The target was a bacterial anti-sigma factor antagonist.

Target sequence: MASNFTITFEKGIVKIDLPSRLDATNTEGLQNDLKQFIGKKVEKLVFIATNLEYISSAGLRVIIFAKQKIGVDAHIFLIGASDAILNVVKMSGLDNFMTIQDSF

Starting nanobody, numbered sequentially along the chain: QVQLVESGGGLVQAGGSLRLSCGASGTSFSPFFMGWYRQASGKQRELVASIAYFGLTKYADSVKGRFTISRDNAKNTVYLQMNSLKPEDTAVYYCKASLLEGDSWVPYWGQGTQVTVSS

Structure prediction before any mutation:
Amino acid sequence: MASNFTITFEKGIVKIDLPSRLDATNTEGLQNDLKQFIGKKVEKLVFIATNLEYISSAGLRVIIFAKQKIGVDAHIFLIGASDAILNVVKMSGLDNFMTIQDSF
Amino acid sequence: QVQLVESGGGLVQAGGSLRLSCGASGTSFSPFFMGWYRQASGKQRELVASIAYFGLTKYADSVKGRFTISRDNAKNTVYLQMNSLKPEDTAVYYCKASLLEGDSWVPYWGQGTQVTVSS
């Protein structure tokens, strides 16, 4: 199924509006949508998580993919994540690779 | 039962080198992230370096250029090569590994290994 993620790219900033779930059902679509930014100058990768209620290991792998392939030098932000999402990110160790904020 | 066992700590003069190792046993799954934290006396535990299964790394600013993290996924082992050691690096170094158990991420910690850097 094709991804329905809202993604913008302006002035070196990729913003991704995450839906309520990021899991095996939609992560391939997101990964495919993100491939268009490989090779571009991306300074910031901003994951808007205000609506995000659940993230699986597949979801975490897509975030790592984005860091590795699009923005090894880019700053990754996780914005507006709930306590439940923050716990998953912290317990997995992914928090070491991102800036966690309430707003961008 | 998952266990992390650190080795390689000790006493070293400033400017010297040490190599820390940490093996994860009791699991057939490679941890998603492995890493090293340290805690100096009277201080909070802080990240030193972390490495993802795919090799992506993160270092604390204070150790960049001096420390190198690596991992051997076949052995579930993480290494920390510490060069150009300073007295400020003196701490207990803890290995951490994060595994997915059922639906939950579970962090595991080693017992710690003392690194002491004399001036």

All structures and binding outcomes here are computed predictions, not measurements.

The first step was F33M+S98G+L100I, and once it was made, the predicted interaction was severely undermined. Binder F33 had rested against target I64, S92, G93, L94 and F97, binder S98 had hydrogen-bonded to the target's backbone at M91 and S92, and binder L100 had only grazed target S57. The variant could not be placed reliably, and the starting design was kept.

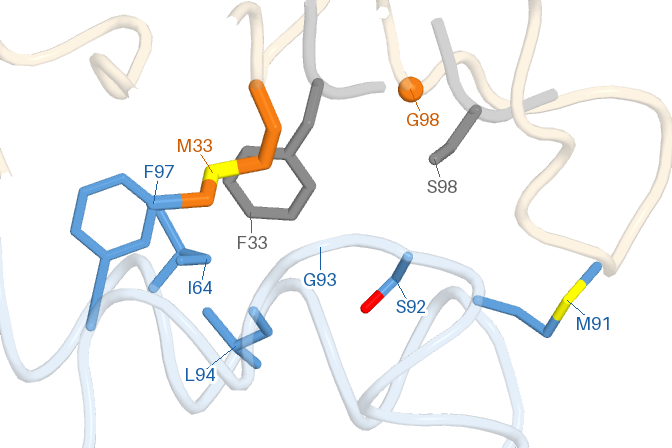
F33M+S98G near target I64, M91, S92 and F97, with old side chains gray, new ones orange and target residues blue. Each close-up shows one of several predicted models, with close polar atoms joined by dashes; only those that persist from model to model count as bonds in the text.

The S50T+D103G+W105Q mutant looked like a large improvement in predicted binding and became the best design so far. Binder T50 added target N96 to its contact with F97, and G103 brushed target S57. Binder W105 had covered target S57, L60, M91 and S92, whereas Q105 hydrogen-bonded to the target's I55 backbone. Elsewhere, binder K96 bonded to the target's M91 backbone, L100 reached target L60, and F54 traded its contact with target R61 and its backbone bond to Q68 for contact with F65. No single substitution could be credited.

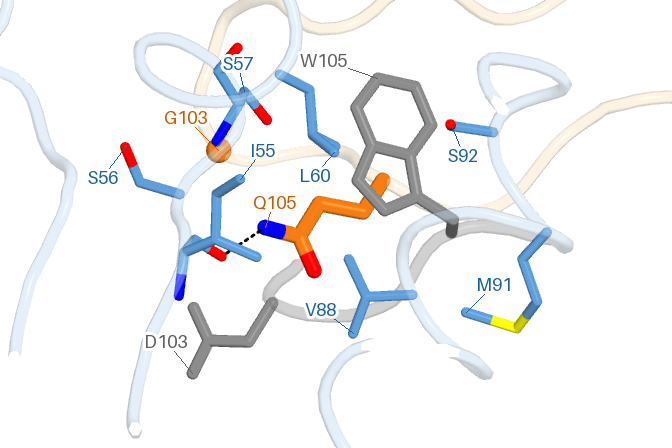
W105Q+D103G near target I55, S57, L60, M91 and S92.

Computationally, the binder carrying S98D bound far less favorably than the best design so far. No dependable pose remained. The binder's serine had nestled against target S92 and bonded to its backbone. Aspartate is larger, charged and normally unable to donate a hydrogen bond, which probably made it a poor fit there.

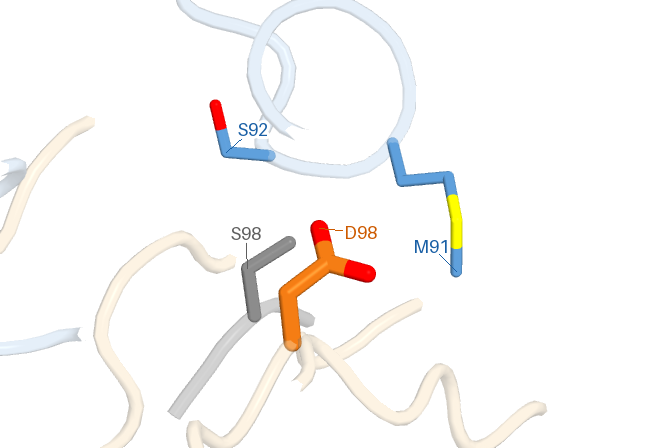
S98D beside target M91 and S92.

With F54T, the predicted interaction was strengthened, and the substitution was carried forward. The binder's phenylalanine had lain against target I64, F65 and Q68. Threonine kept I64 and hydrogen-bonded to Q68, suggesting that a small side chain with both a methyl and a hydroxyl suited this partly polar spot. Binder F32 also gained target L60 and S92, and Y53 gained target R61, although some contacts went, including binder K96's backbone bond to target M91.

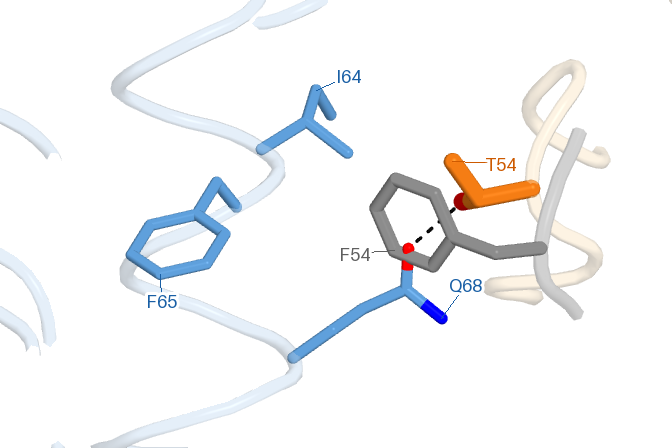
F54T beside target I64, F65 and Q68.

L100T+P107D looked like a big step backward in the model and was dropped. Binder L100 had touched target S57 and L60, and P107 had leaned on target M91. Polar replacements plausibly served these largely greasy partners badly, but there was no trustworthy pose to inspect.

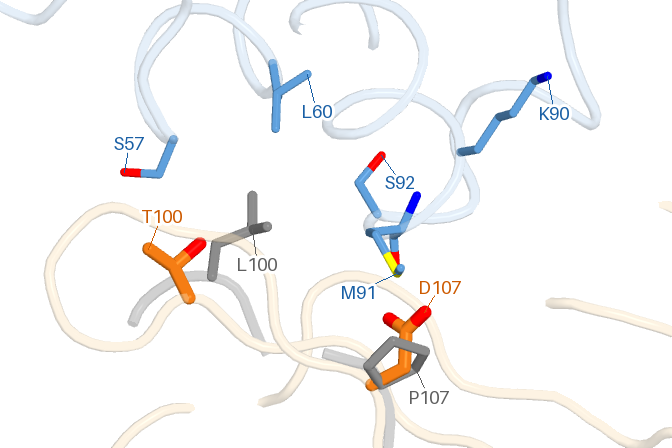
L100T+P107D laid onto the earlier pose, near target S57, L60 and M91.

The binder carrying F32Y+E101L was computed to bind much more weakly than the best design so far. Binder F32 had sat among target L60, R61, I64 and S92, while E101 had formed a hydrogen bond to target S57 and a salt bridge with R61. Leucine can make neither, and tyrosine brought a hydroxyl to a largely nonpolar contact. Either could explain why no clear pose emerged.

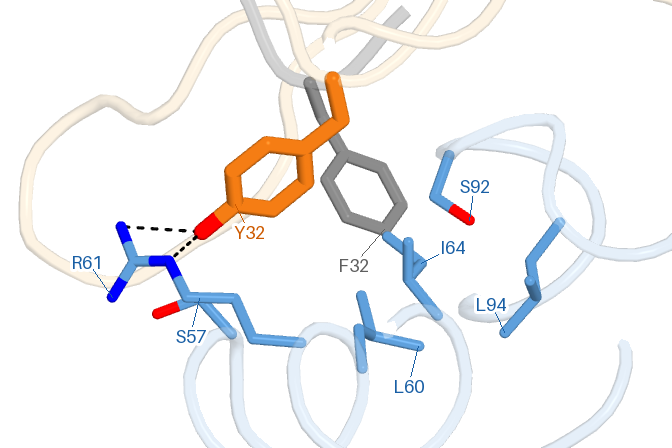
F32Y among target L60, R61, I64 and S92.

Once F32Y+S98W+P107D was made, the predicted interaction was badly weakened. The binding arrangement became uncertain. Tryptophan put great bulk where binder S98 had met the target's backbone at M91 and S92, but the changes to the binder's F32 ring and to P107, beside target M91, could also have contributed.

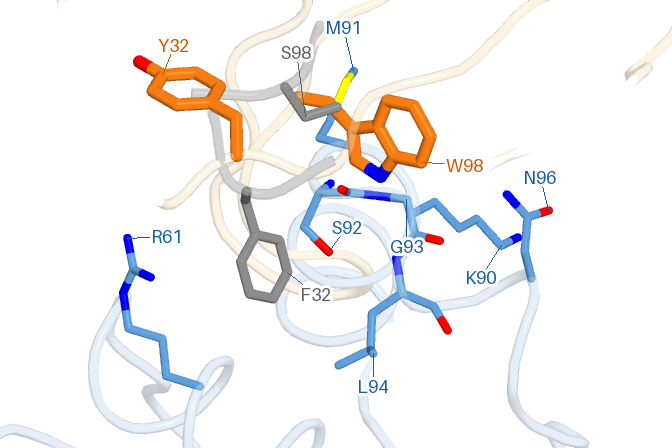
F32Y+S98W laid onto the earlier pose, near target R61, M91, S92 and L94.

The Y53Q+K58M+S98P mutant looked far poorer in predicted binding. Binder Y53 had rested on target R61, and K58 had touched target F97 and bonded to the N96 backbone. Methionine lacks lysine's donor group, and proline at binder position 98 removed the hydroxyl and constrained the chain. With no convincing pose, these effects could not be separated.

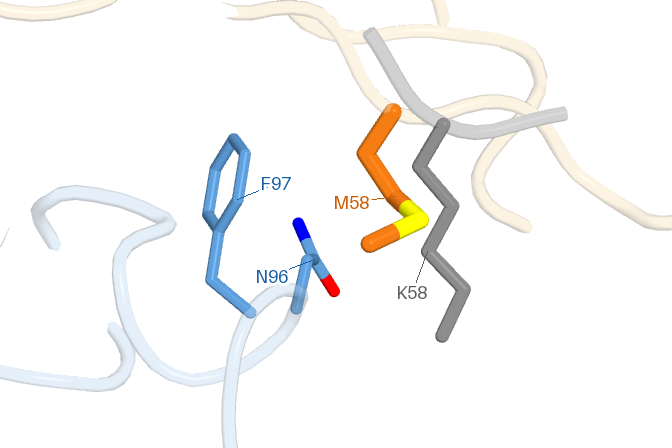
K58M beside target N96 and F97.

Computationally, S30E+F32L+F33R bound far less well than the best design so far. The nanobody adopted a different pose. Binder L32 met target V88, M91 and S92, and R33 bonded to the target's backbone at K90 and M91, abandoning the patch around I64, L94 and F97. Binder E30 merely skimmed target R61. The new hydrogen bonds apparently could not replace the aromatic packing.

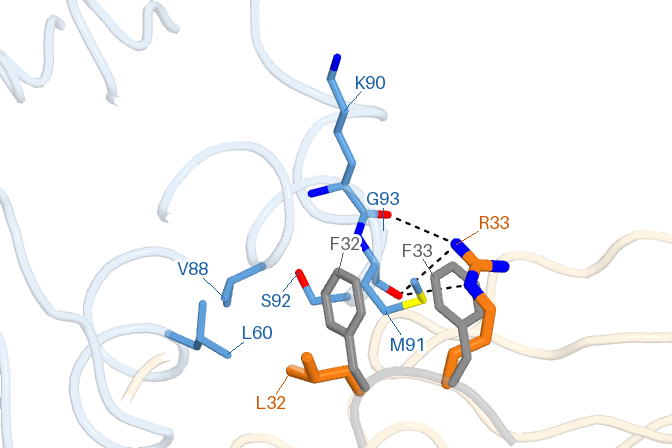
F32L+F33R near target V88, K90, M91 and S92, with the old binder laid onto the new pose.

After T50Q+Y53R+L56A, the modeled interaction was greatly undermined. No reliable placement was found. Alanine probably fell short of target K67, Q68 and F97, which binder L56 had reached. Arginine at binder position 53 may have repelled target R61, and glutamine at 50 may have crowded target F97.

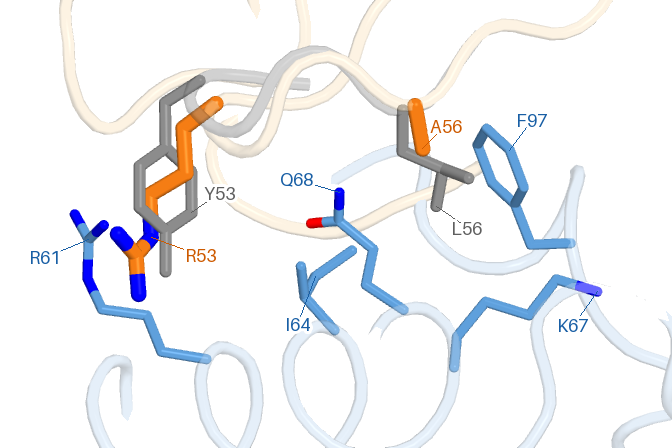
Y53R+L56A laid onto the earlier pose, near target R61, K67, Q68 and F97.

S30G+K58Y looked like a major setback for predicted binding. Binder position 30 made no lasting contact either way. Binder Y58 still touched target F97 but lacked lysine's bond to the N96 backbone. Binder S98 also lost its bond to target M91, and L100 left target S57 and L60. New contacts with target S92 apparently did not compensate.

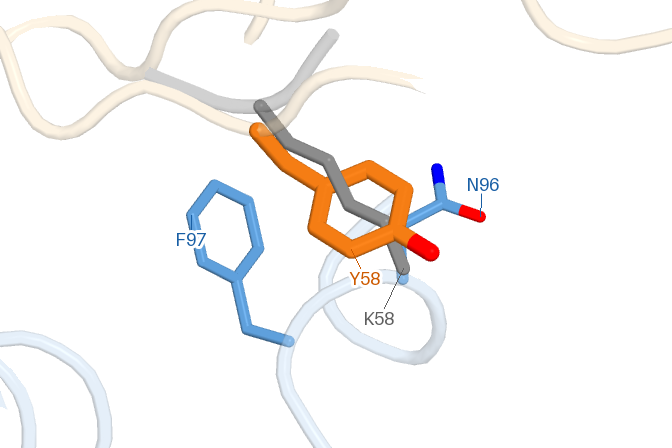
K58Y beside target N96 and F97.

The binder carrying L56I+S98R+P107L compared very unfavorably with the best design so far in computed binding. Its pose was unresolved. A long, charged arginine at binder position 98 seemed a likely misfit against target M91 and S92. Yet isoleucine also reshaped the side chain facing target K67, Q68 and F97, and leucine replaced the rigid proline on target M91.

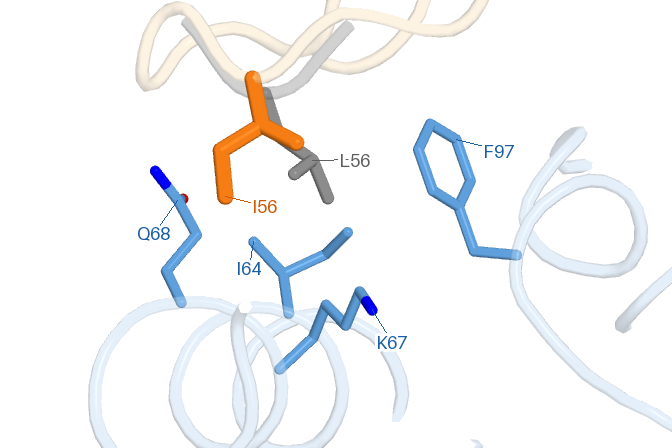
L56I laid onto the earlier pose, near target K67, Q68 and F97.

Once F32S was made, the predicted interaction was sharply weakened. The binder's ring had spanned target L60, R61, I64 and S92, whereas serine scarcely reached R61. Binder Q105 picked up target S57 and S92, but K58 lost its bond to target N96 and L100 lost target L60. This lone substitution was the clearest sign that position 32 needed a large nonpolar surface.

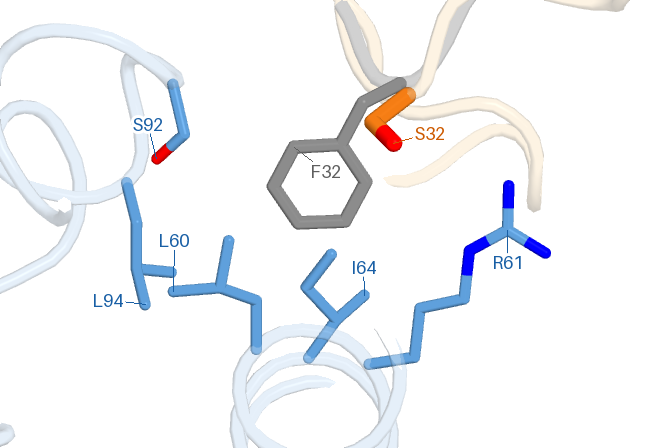
F32S among target L60, R61, I64 and S92.

The T50S+T54D mutant looked much worse in the binding prediction. Binder S50 only brushed target N96 and F97, D54 only brushed target I64 and Q68, and K58 lost its backbone bond to target N96. Aspartate lacks the methyl and hydroxyl that had seemed to suit position 54, though this step did not isolate its effect.

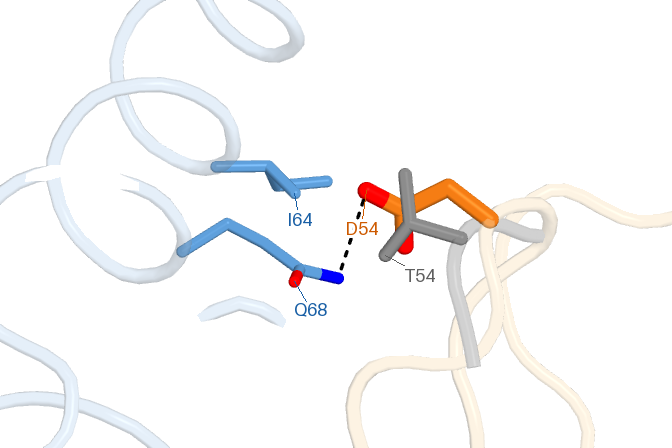
T54D beside target I64 and Q68.

Computationally, S30Y+F32M bound less favorably than the best design so far, though the drop was not drastic. Binder Y30 found no stable partner. Binder M32 kept target L60, R61 and I64 and exchanged S92 for S57, while S98 lost its bond to target M91. Methionine seemed a partial substitute for the ring, greasy but more flexible.

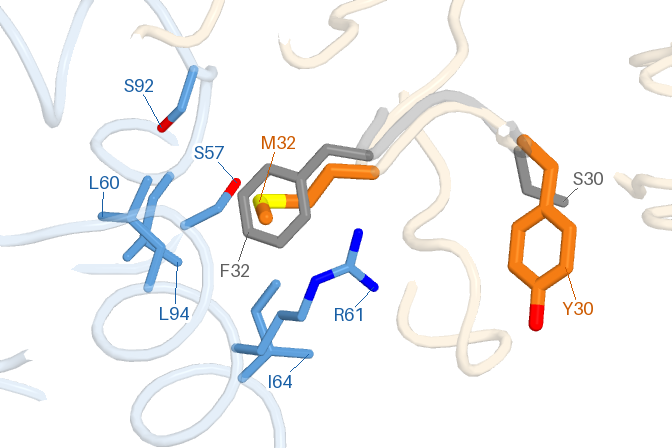
F32M+S30Y near target S57, L60, R61 and I64.

With Y53N+L100H+E101M, the predicted interaction was heavily undermined. No credible pose was obtained. The binder gave up both the ring and the salt bridge that had engaged target R61, along with the leucine on target S57 and L60. Any of these losses could have mattered.

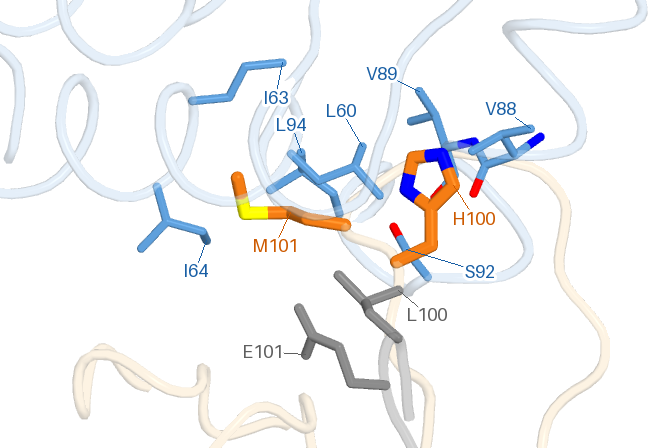
L100H+E101M laid onto the earlier pose, near target L60, I64, V88 and S92.

T54Y+L56S+K58S looked like a long step backward in predicted binding. The model could not settle on a pose. Tyrosine restored bulk where binder T54 had met target I64 and Q68, and the short serines were probably unable to cover target F97 as binder L56 and K58 had.

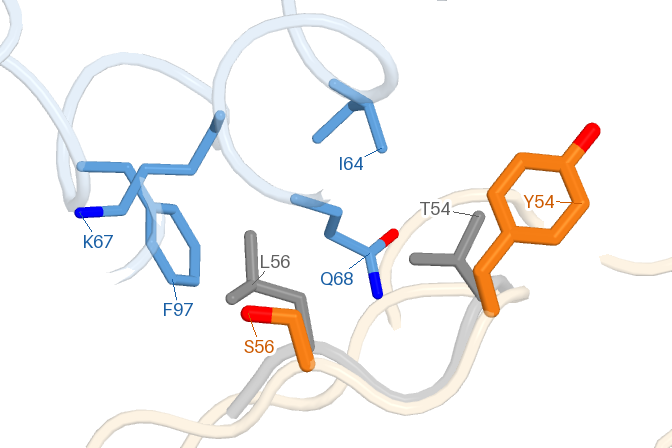
T54Y+L56S laid onto the earlier pose, near target I64, K67, Q68 and F97.

Computationally, the binder carrying T50S+Q105F bound more favorably than the best design so far, and it was kept. Binder S50 held the contact with target F97. Binder Q105 had by then been only grazing target M91, whereas F105 covered target S57, L60, M91 and S92, much as the original tryptophan had, while L100 let go of target L60. Renewed aromatic packing was a plausible cause, although the substitution was not tested alone.

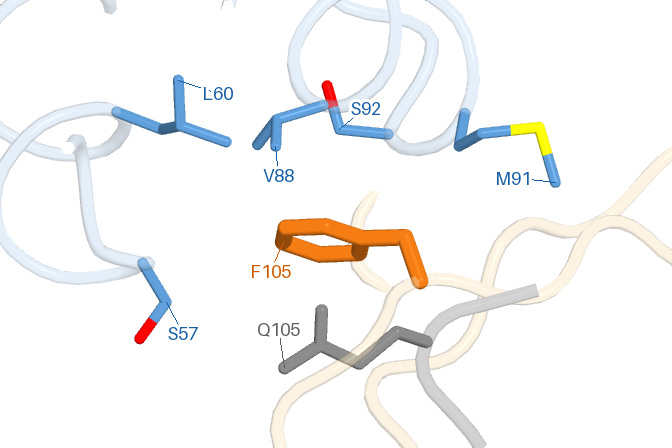
Q105F among target S57, L60, M91 and S92.

That variant was the best overall, with a confidently modeled interface and far better predicted binding than the start. Position 50 had returned to serine, leaving F54T+D103G+W105F as the net change.

Final sequence: QVQLVESGGGLVQAGGSLRLSCGASGTSFSPFFMGWYRQASGKQRELVASIAYTGLTKYADSVKGRFTISRDNAKNTVYLQMNSLKPEDTAVYYCKASLLEGGSFVPYWGQGTQVTVSS

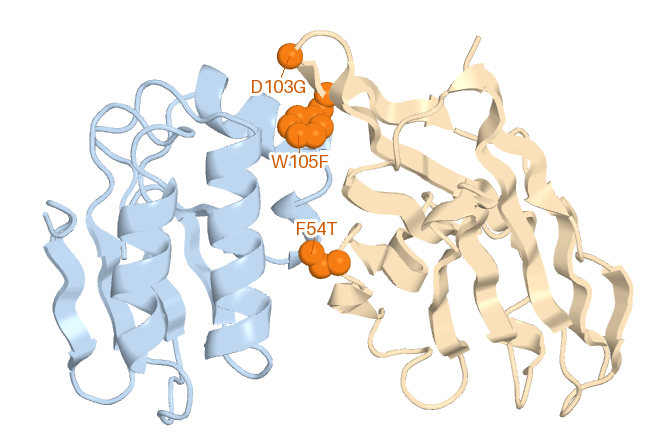
The final complex, with the target pale blue, the binder pale orange and side chains that differ from the start as orange spheres.

Overall, the predictions favored nonpolar packing on the target's helices, supported by well-placed hydrogen bonds. They favored phenylalanine at binder position 32, against target L60, R61 and I64, and serine at 98, against the target's M91 and S92 backbone. Every variant altering either fared worse. At binder position 54, they preferred a small threonine bonding to target Q68 over phenylalanine.

The evidence elsewhere came from combined substitutions and was less direct. It favored binder F33 on target I64, L94 and F97, Y53 on target R61, L56 and K58 on target F97, P107 on target M91, and serine or threonine at 50. Phenylalanine suited binder position 105, over target L60 and M91, although glutamine was tolerated. Binder Y37 and L47, which met target N96, were never varied. The predictions argued against shrinking the aromatic at 32, putting charge or bulk at 98, and swapping nonpolar contact residues for charged ones.